Designing a minibinder for a Telluria group transcriptional repressor

A binder for this transcriptional repressor from the Telluria group faces a chemically mixed site. Along a largely helical surface, aromatic rings and small nonpolar side chains lie among charges of both signs. The problem is to cover the greasy parts without leaving a charged group buried and unpaired.

The target sequence: MNKALTTAHTASSATASAPRPEELIRATGARVTQPRIRVLGFLLGHDEPLTHHDILGRLPGAGFDAVTLYRVLEWLTEQGLAHRIAGGDGVWRFSANPGRDSHEHAHFQCTSCEAVTCVTDVPVPRKLKLPEGFTGDEIDLLIRGRCARCAAG

The starting binder, 70 residues long: QRKYSREEFDELFDSFARSLQAEYRRNGPSDEILFRAMDPFMNEVRRLIFEGVDFDYLDRKFEEMKRELQ

A model of the two together, with the target as the first chain:
């Protein structure tokens, strides 16, 4: 019974390739455009949630203006390829929904340096009891406090 | 739940565009000004139901606005 290949194949698939942005966008049935590819690819390459400013200032290439970036991020969010995170500072941040783990994650925002990180070990409730007639589509959990760096002084 | 016409969307968009233009005249163009103006506008667009306004229509409106801001 040498089905250790099953474990190796699973591990290799999980670590060997992340879905490419082109493939993810094509799966929606929509046009595959360069701005969509580049923004999604940038988000997939970063673990921390990013503001519009972070993305616009750090994404290489001159083909973007801020209007285009905003439109692409809105589209990615509508398609479920990214999600928007409300910061306690009133600034939206974006993170890709990678194909490996699409479940919601808790996020932590430092009140000193404003950095936002994903906190994967904190459980996010799958369902909450809602008032009669309400339907829930999304749960966001944001923890605010001081990060390890800022708390250490 | 009330549905809004494309004309009503155009009025909302024109109001947003005029507000953005006024801010650019006062403080100069900047990405931060744009993002801060875009958020409340797009929140309203997401909250309201506009018939005849899909992503392609929105893209055309934003392209027209970009030309007028030049």
């Amino acid at each position: 019974m040498n089905k250790a290949l099953t474990t190796a194949h699973t591990a290799s698939s999980a670590t060997a390739s992340a879905p490419r942005p082109e493939e993810l966008i094509r799966a929606t049935g929509a046009r595959v455009t360069q701005p969509r590819i580049r923004v999604l690819g940038f988000l997939l390459g970063h673990d921390e949630p990013l503001t519009h400013h972070d993305i616009l200032g750090r994404l290489p290439g001159a083909g973007f203006d801020a209007v285009t970036l905003y439109r692409v991020l809105e589209w990615l969010t509508e398609q479920g390829l990214a999600h928007r995170i409300a910061g306690g500072d009133g600034v939206w941040r974006f993170s890709a929904n990678p194909g490996r783990d699409s479940h919601e994650h808790a996020h932590f925002q430092c009140t000193s340096c404003e950095a936002v990180t994903c906190v994967t070990d904190v459980p996010v409730p799958r369902k909450l009891k809602l008032p009669e007639g309400f339907t829930g589509d999304e749960i966001d959990l944001l923890i605010r406090g001081r990060c390890a760096r800022c708390a250490a002084g | 739940q009330r549905k809004y016409s494309r004309e009503e969307f155009d009025e909302l968009f024109d109001s947003f565009a005029r507000s953005l233009q006024a801010e650019y005249r006062r403080n100069g163009p900047s990405d931060e000004i744009l993002f801060r103006a875009m958020d409340p506008f797009m929140n309203e667009v997401r909250r309201l139901i506009f018939e005849g306004v899909d992503f392609d229509y929105l893209d055309r409106k934003f392209e027209e606005m970009k030309r007028e801001l030049q």

All structures here are computed, and every change in binding is a model's judgment of the interface, with nothing measured.

At the outset, the binder's helix 2 lies against the target's His52, Ala66, Val67, Tyr70 and Glu74, while helix 3 meets the target's Asp65, Val67, Arg71 and Trp75. Each step makes one or more replacements in the parent, meaning the best design so far, and is compared with it.

Q: What does S15A, in the binder's helix 1, do?

A: Predicted binding is essentially unchanged. Neither serine nor alanine makes a lasting contact with the target here, so losing the hydroxyl removes nothing from the interface. Elsewhere, the binder's Phe55 picks up contact with the target's Glu74, to no evident benefit. The parent stays.

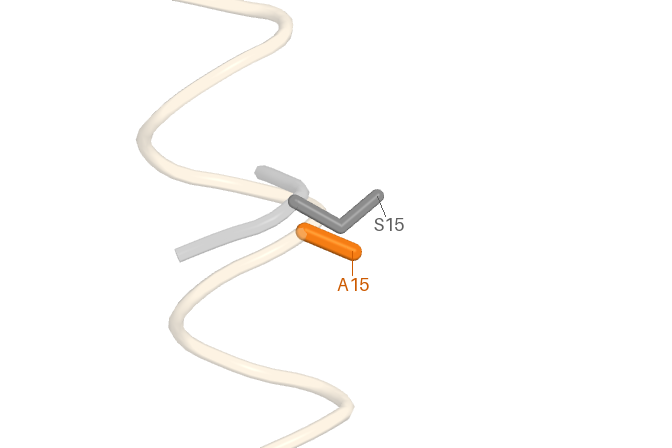
S15A, with no target residue near enough to draw; in the close-ups, old side chains are gray, new ones orange and target residues blue. Each close-up shows one of several predicted models, with close polar atoms joined by dashes; a bond that most other predictions lack is treated as absent in the text.

Q: How does K66R, in helix 3, fare?

A: The modelled interface improves, and this design becomes the parent. Like the lysine, the binder's Arg66 rests against the target's Asp65 and Val67 and forms a salt bridge with Asp65. Its broad guanidinium group may pair better with that carboxylate, despite lying near the target's positive Arg71. Neighbors also adjust: the binder's Glu63 now meets Arg71, Phe55 meets Glu74, and Met65 takes over from Phe62 against Val67. The gain may partly reflect this repacking.

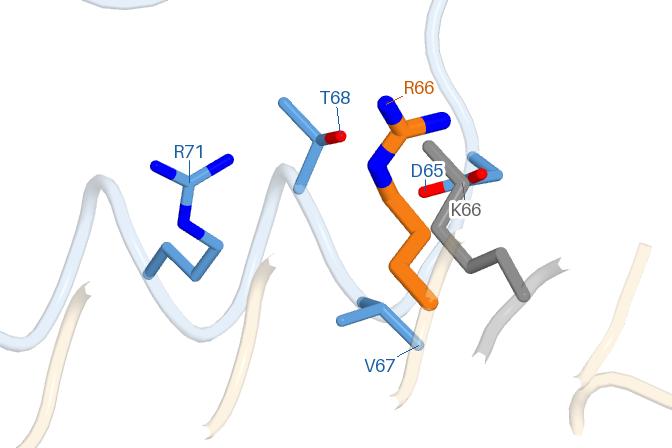
K66R with the target's Asp65, Val67, Thr68 and Arg71.

Q: What happens with D31N/E32A/F55I, spanning helices 2 and 3?

A: Predicted binding is sharply reduced, and the model can no longer place the binder reliably. In the parent, Asp31 touches the target's Leu56, Glu32 only grazes His53, and Phe55 lies against Glu74, Trp75 and Glu78. The step removes negative charge from helix 2 and swaps a flat ring for a branched side chain in helix 3. Either could matter, and their effects cannot be separated. The parent is kept.

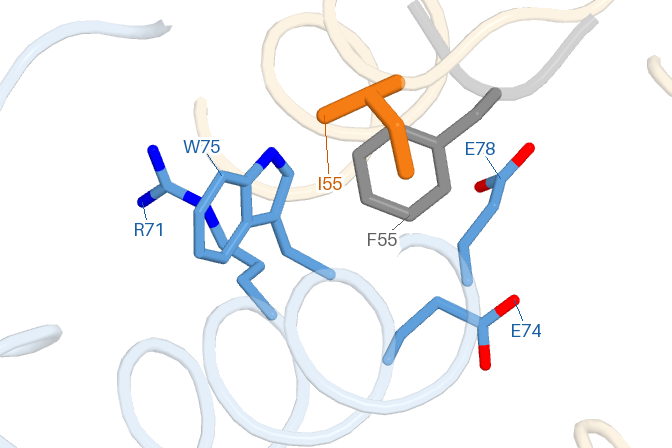
F55I with the target's Arg71, Glu74, Trp75 and Glu78.

Q: And D31L/D39L/F55T, in the same helices?

A: This variant is predicted to bind far worse, with no dependable pose, and is dropped. The parent's Asp39 forms a hydrogen bond with the target's Tyr70, which a leucine side chain cannot do. Threonine offers much less surface than Phe55 to the patch around the target's Trp75, and Leu31 removes a charge beside Leu56. No single replacement can be blamed.

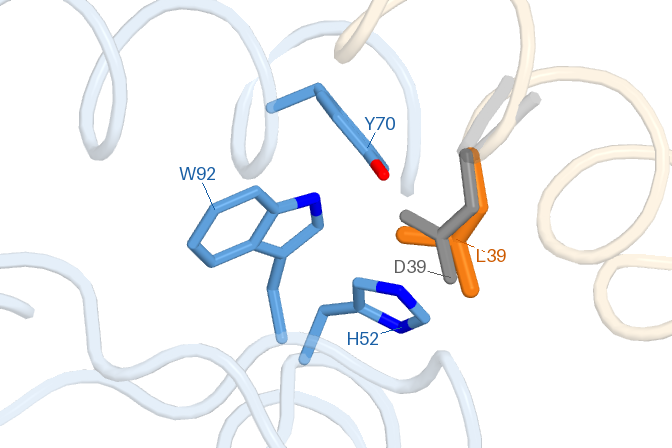
D39L, laid onto the parent's pose, with the target's His52, Tyr70 and Trp92.

Q: What does F55L do by itself?

A: It is expected to hurt badly, and the binder's position becomes uncertain. Leucine is still hydrophobic, so greasiness alone seems insufficient here. The ring of Phe55 probably supplies the reach and flat face needed to cover the target's Trp75 and the carbon portions of Glu74 and Glu78. This loss could also account for the earlier variants that replaced Phe55, though it does not clear their other replacements. Phe55 stays.

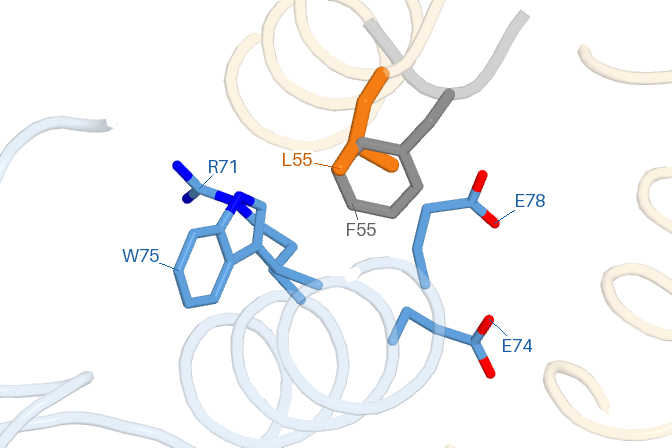
F55L with the target's Arg71, Glu74, Trp75 and Glu78.

Q: What comes of F35Y/D39W/E63Q, across helices 2 and 3?

A: The modelled interface deteriorates severely, leaving no trustworthy pose, so the parent stands. Its Phe35 nestles among the target's His52, His53, Leu56, Ala66 and Tyr70, where an added hydroxyl may not fit. Tryptophan puts a bulky ring where Asp39 bonds to Tyr70, and glutamine cannot keep the salt bridge from Glu63 to the target's Arg71. These are possible causes, none tested alone in this step.

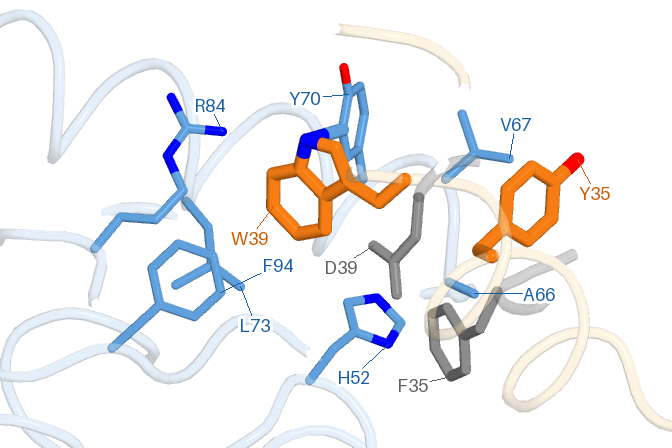
F35Y/D39W with the target's His52, Ala66, Val67, Tyr70, Leu73, Arg84 and Phe94.

Q: How does R66Y, in helix 3, compare?

A: It is predicted to destabilize the complex greatly, and no reliable placement emerges. Tyrosine cannot form the salt bridge that both lysine and arginine make with the target's Asp65, and its stiff ring may sit poorly beside Val67. Together, these variants suggest that the binder needs a long, flexible, positive side chain here. Arg66 is retained.

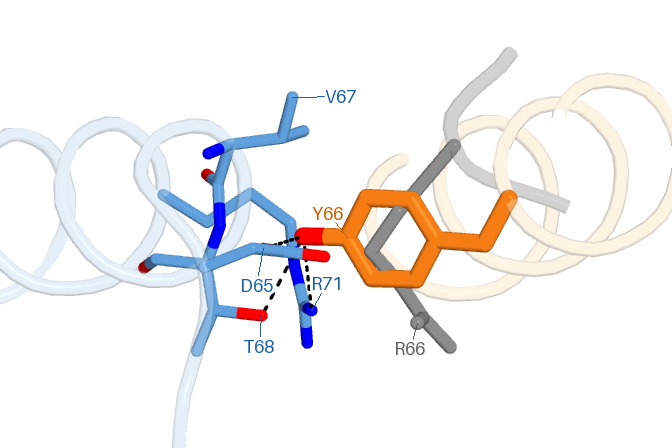
R66Y with the target's Asp65, Val67, Thr68 and Arg71.

Q: What is the effect of E63L, also in helix 3?

A: Predicted binding stays about the same, and the parent is kept. Leucine gives up the glutamate's salt bridge with the target's Arg71 but still leans on that residue. The binder also loses the contact of Met65 with Val67 and a hydrogen bond from Gln70 to Asp65. The Glu63 salt bridge thus looks dispensable, perhaps because the binder's Asp59 also pairs with Arg71.

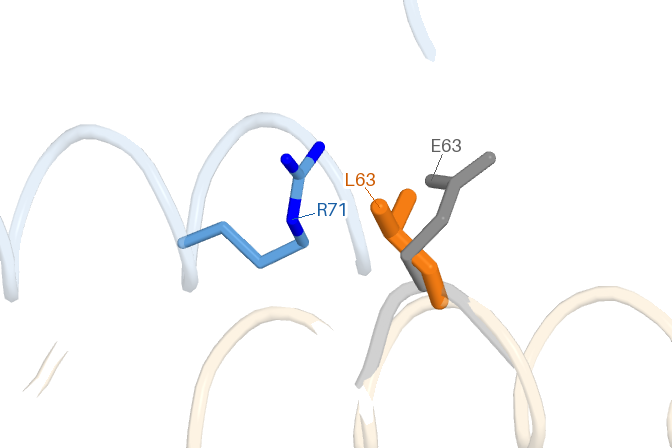
E63L with the target's Arg71.

Q: What about L69F, near the end of helix 3?

A: The variant is predicted to bind much worse and is set aside. The binder's Leu69 only brushes the target's Val67, and phenylalanine makes no persistent contact at all. The hydrogen bond from the binder's Gln70 to Asp65 disappears, but it also does so with E63L at no apparent cost. The contacts do not explain so large a drop; the ring may disturb the binder's own packing.

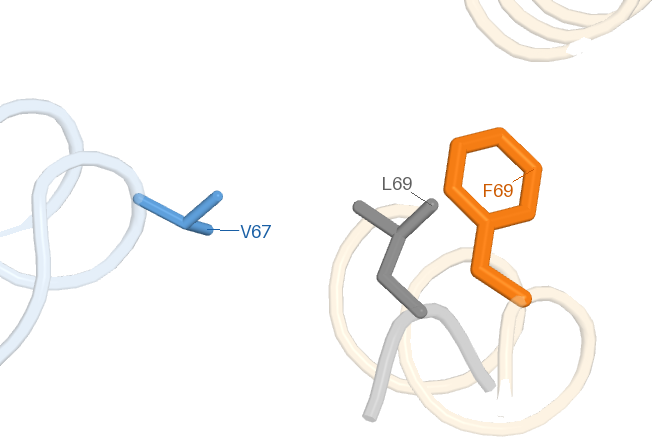
L69F with the target's Val67.

Q: What follows from S15A/A17L/L58I, in helices 1 and 3?

A: Predicted binding is improved, and all three replacements pass into the new parent. None of these positions holds a contact with the target before or after, and the binder's Gln70 loses its hydrogen bond to Asp65, so the contacts leave the gain unexplained. Better helix formation or internal packing is possible. S15A alone was neutral in the starting design, but that does not establish which replacement helps here.

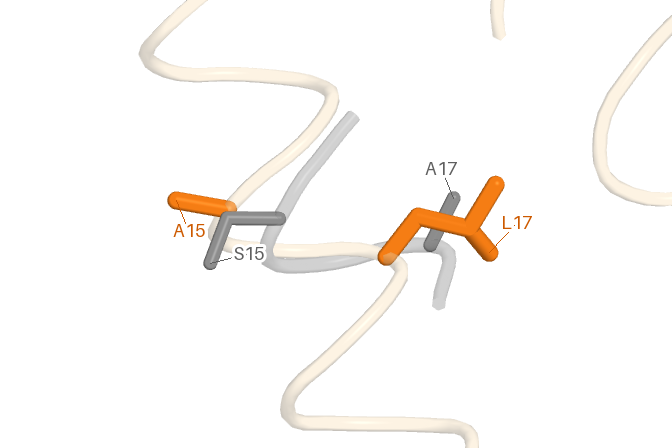
S15A/A17L, with no target residue near enough to draw.

Q: How does R46N, in helix 2, turn out?

A: It is expected to hurt considerably, so Arg46 stays. The arginine forms a salt bridge with the target's Glu74 and lies against Arg84 despite their like charges. The shorter, neutral asparagine keeps only a hydrogen bond to Glu74. The binder's Asn43 also loses its hold on Trp92, and Glu63 its salt bridge with Arg71. New contacts from Phe55 and Ile58 to Arg71, and from Phe62 to Val67, do not compensate. Charge and reach appear to be worth more here than relief from repulsion.

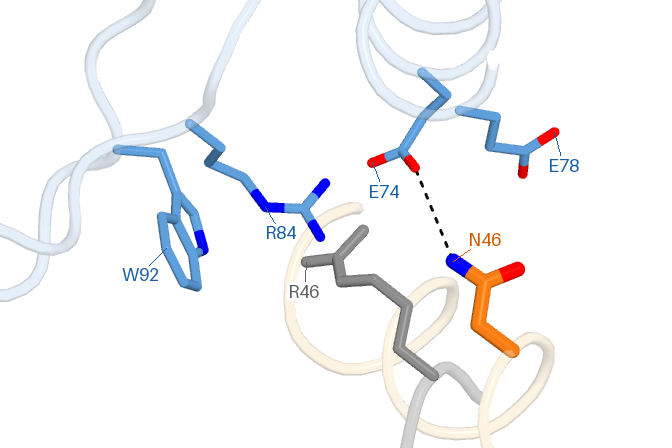
R46N with the target's Glu74, Glu78, Arg84 and Trp92.

Q: What does L34Y, in helix 2, bring?

A: The modelled interface deteriorates drastically, and the model cannot settle on a pose. The binder's Leu34 sits against the target's Ala66 and Val67, a small nonpolar patch well matched to a compact aliphatic side chain. Tyrosine is probably too long, and its hydroxyl may find no partner there. The parent keeps its leucine.

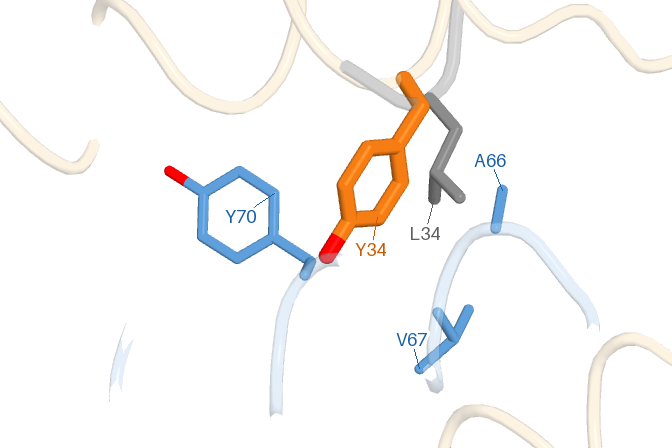
L34Y, laid onto the parent's pose, with the target's Ala66, Val67 and Tyr70.

Q: What is the result of F35R/F55I/D59L, in helices 2 and 3?

A: Predicted binding is greatly reduced, with no credible pose, and the variant is discarded. Arginine brings a charge to where Phe35 fits among the target's His52, Leu56, Ala66 and Tyr70. Isoleucine removes the ring beside Trp75, and leucine cannot keep the salt bridge from Asp59 to Arg71. Given F55L, losing Phe55 might be enough, so this says little about the other positions.

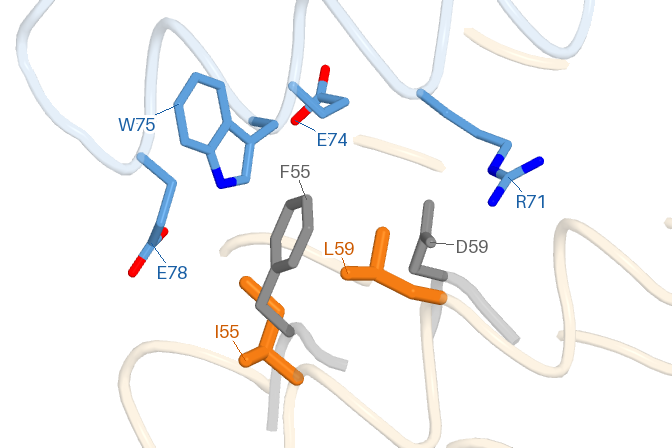
F55I/D59L, laid onto the parent's pose, with the target's Arg71, Glu74, Trp75 and Glu78.

Q: How does F55M fare on its own?

A: It is predicted to bind worse, and the parent stands. Where Phe55 covers the target's Glu74, Trp75 and Glu78, methionine merely skims Glu78. The loss is milder than with leucine, though measured against a different parent in the model. A flexible chain may be easier to accommodate, but neither aliphatic residue appears to substitute for the ring.

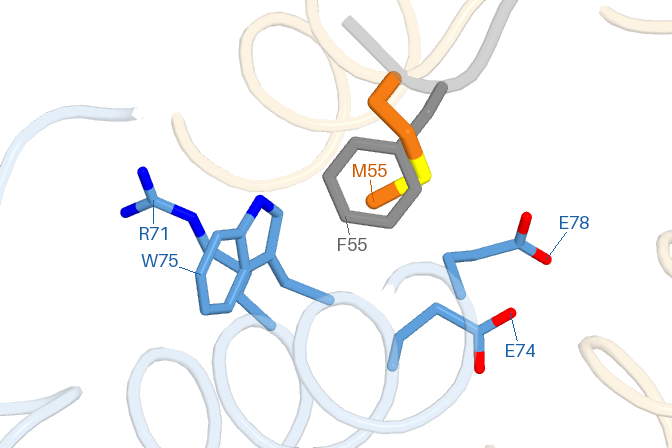
F55M with the target's Arg71, Glu74, Trp75 and Glu78.

Q: What does P40E, within helix 2, do?

A: It is predicted to stabilize the complex, and it is carried into the parent. Neither residue at the binder's position 40 stays in contact with the target, but neighboring Asp39 now packs against the target's Tyr70 as well as hydrogen bonding to it. Proline lacks a backbone NH and tends to bend helices, so removing it may let helix 2 seat better. Whether glutamate itself contributes is untested.

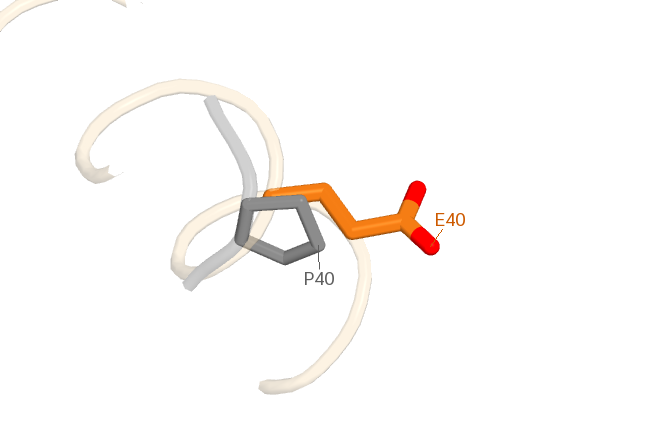
P40E, with no target residue near enough to draw.

Q: What happens with F35M/D59W/E63K, in helices 2 and 3?

A: The set is expected to hurt severely, leaving the binder without a well-defined position, and is not kept. Methionine removes the Phe35 ring from among the target's His52, Leu56, Ala66 and Tyr70. The other replacements take away the salt bridges from Asp59 and Glu63 to the target's Arg71, substituting a bulky ring and a like charge. Leaving Arg71 unpaired is a plausible cause, but it cannot be separated from the change at position 35.

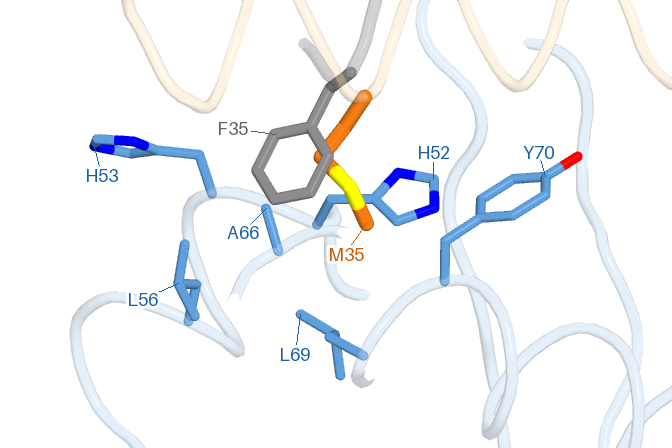
F35M with the target's His52, His53, Leu56, Ala66, Leu69 and Tyr70.

Q: What does D31L, early in helix 2, do alone?

A: Predicted binding is reduced, so the parent is unchanged. The binder's Asp31 touches the target's Leu56 and Ala66. Leucine keeps only Leu56, and the binder's Leu34 also slips off Ala66. Although these partners are nonpolar, the smaller aspartate may fit better, or its charge may steady the beginning of the helix.

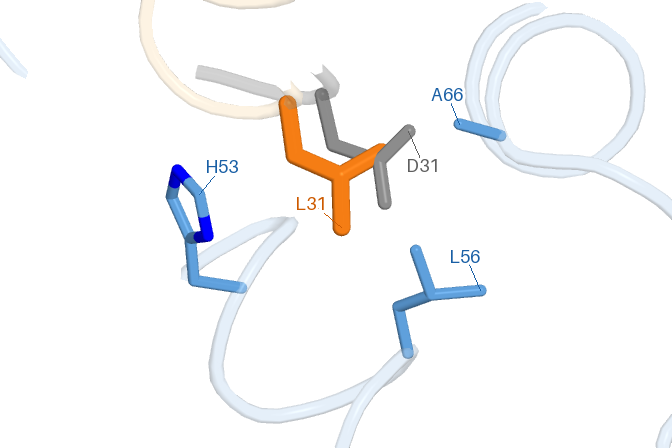
D31L with the target's His53, Leu56 and Ala66.

The best design overall is the parent produced by P40E, carrying S15A/A17L/P40E/L58I/K66R. It is predicted to bind far better than the starting binder, and its modelled interface is confident.

Its sequence: QRKYSREEFDELFDAFLRSLQAEYRRNGPSDEILFRAMDEFMNEVRRLIFEGVDFDYIDRKFEEMRRELQ

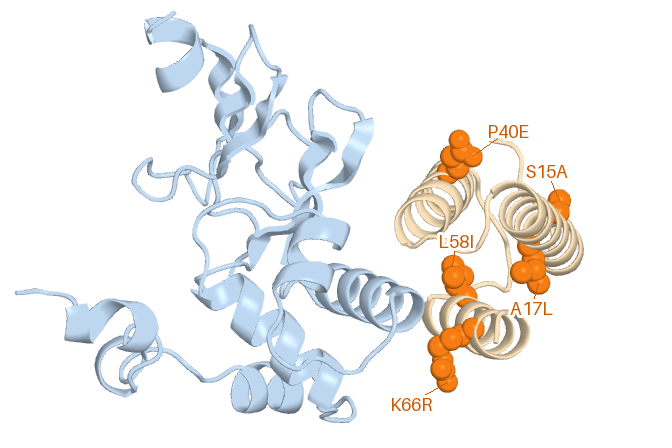
The final complex, with the target pale blue, the binder pale orange and the side chains that differ from the start as orange spheres.

On the binder's helix 3, the predictions favor a phenylalanine ring at position 55 against the target's Glu74, Trp75 and Glu78, and a positive side chain at 66, preferably arginine, for Asp65. On helix 2, they favor Arg46 reaching the target's Glu74, compact Leu34 on Ala66 and Val67, and aspartate over leucine at 31.

The binder's Phe35, Met38, Asp39 and Met42 surround the target's Tyr70, Asn43 bonds to Trp92, and Asp59 pairs with Arg71. These are sensible to keep, although none was replaced alone. Position 63 tolerates leucine.

The predictions argue against leucine or methionine at 55, tyrosine at 34 or 66, asparagine at 46 and phenylalanine at 69. They also favor attention to residues that do not touch the target, including glutamate in place of the proline within helix 2.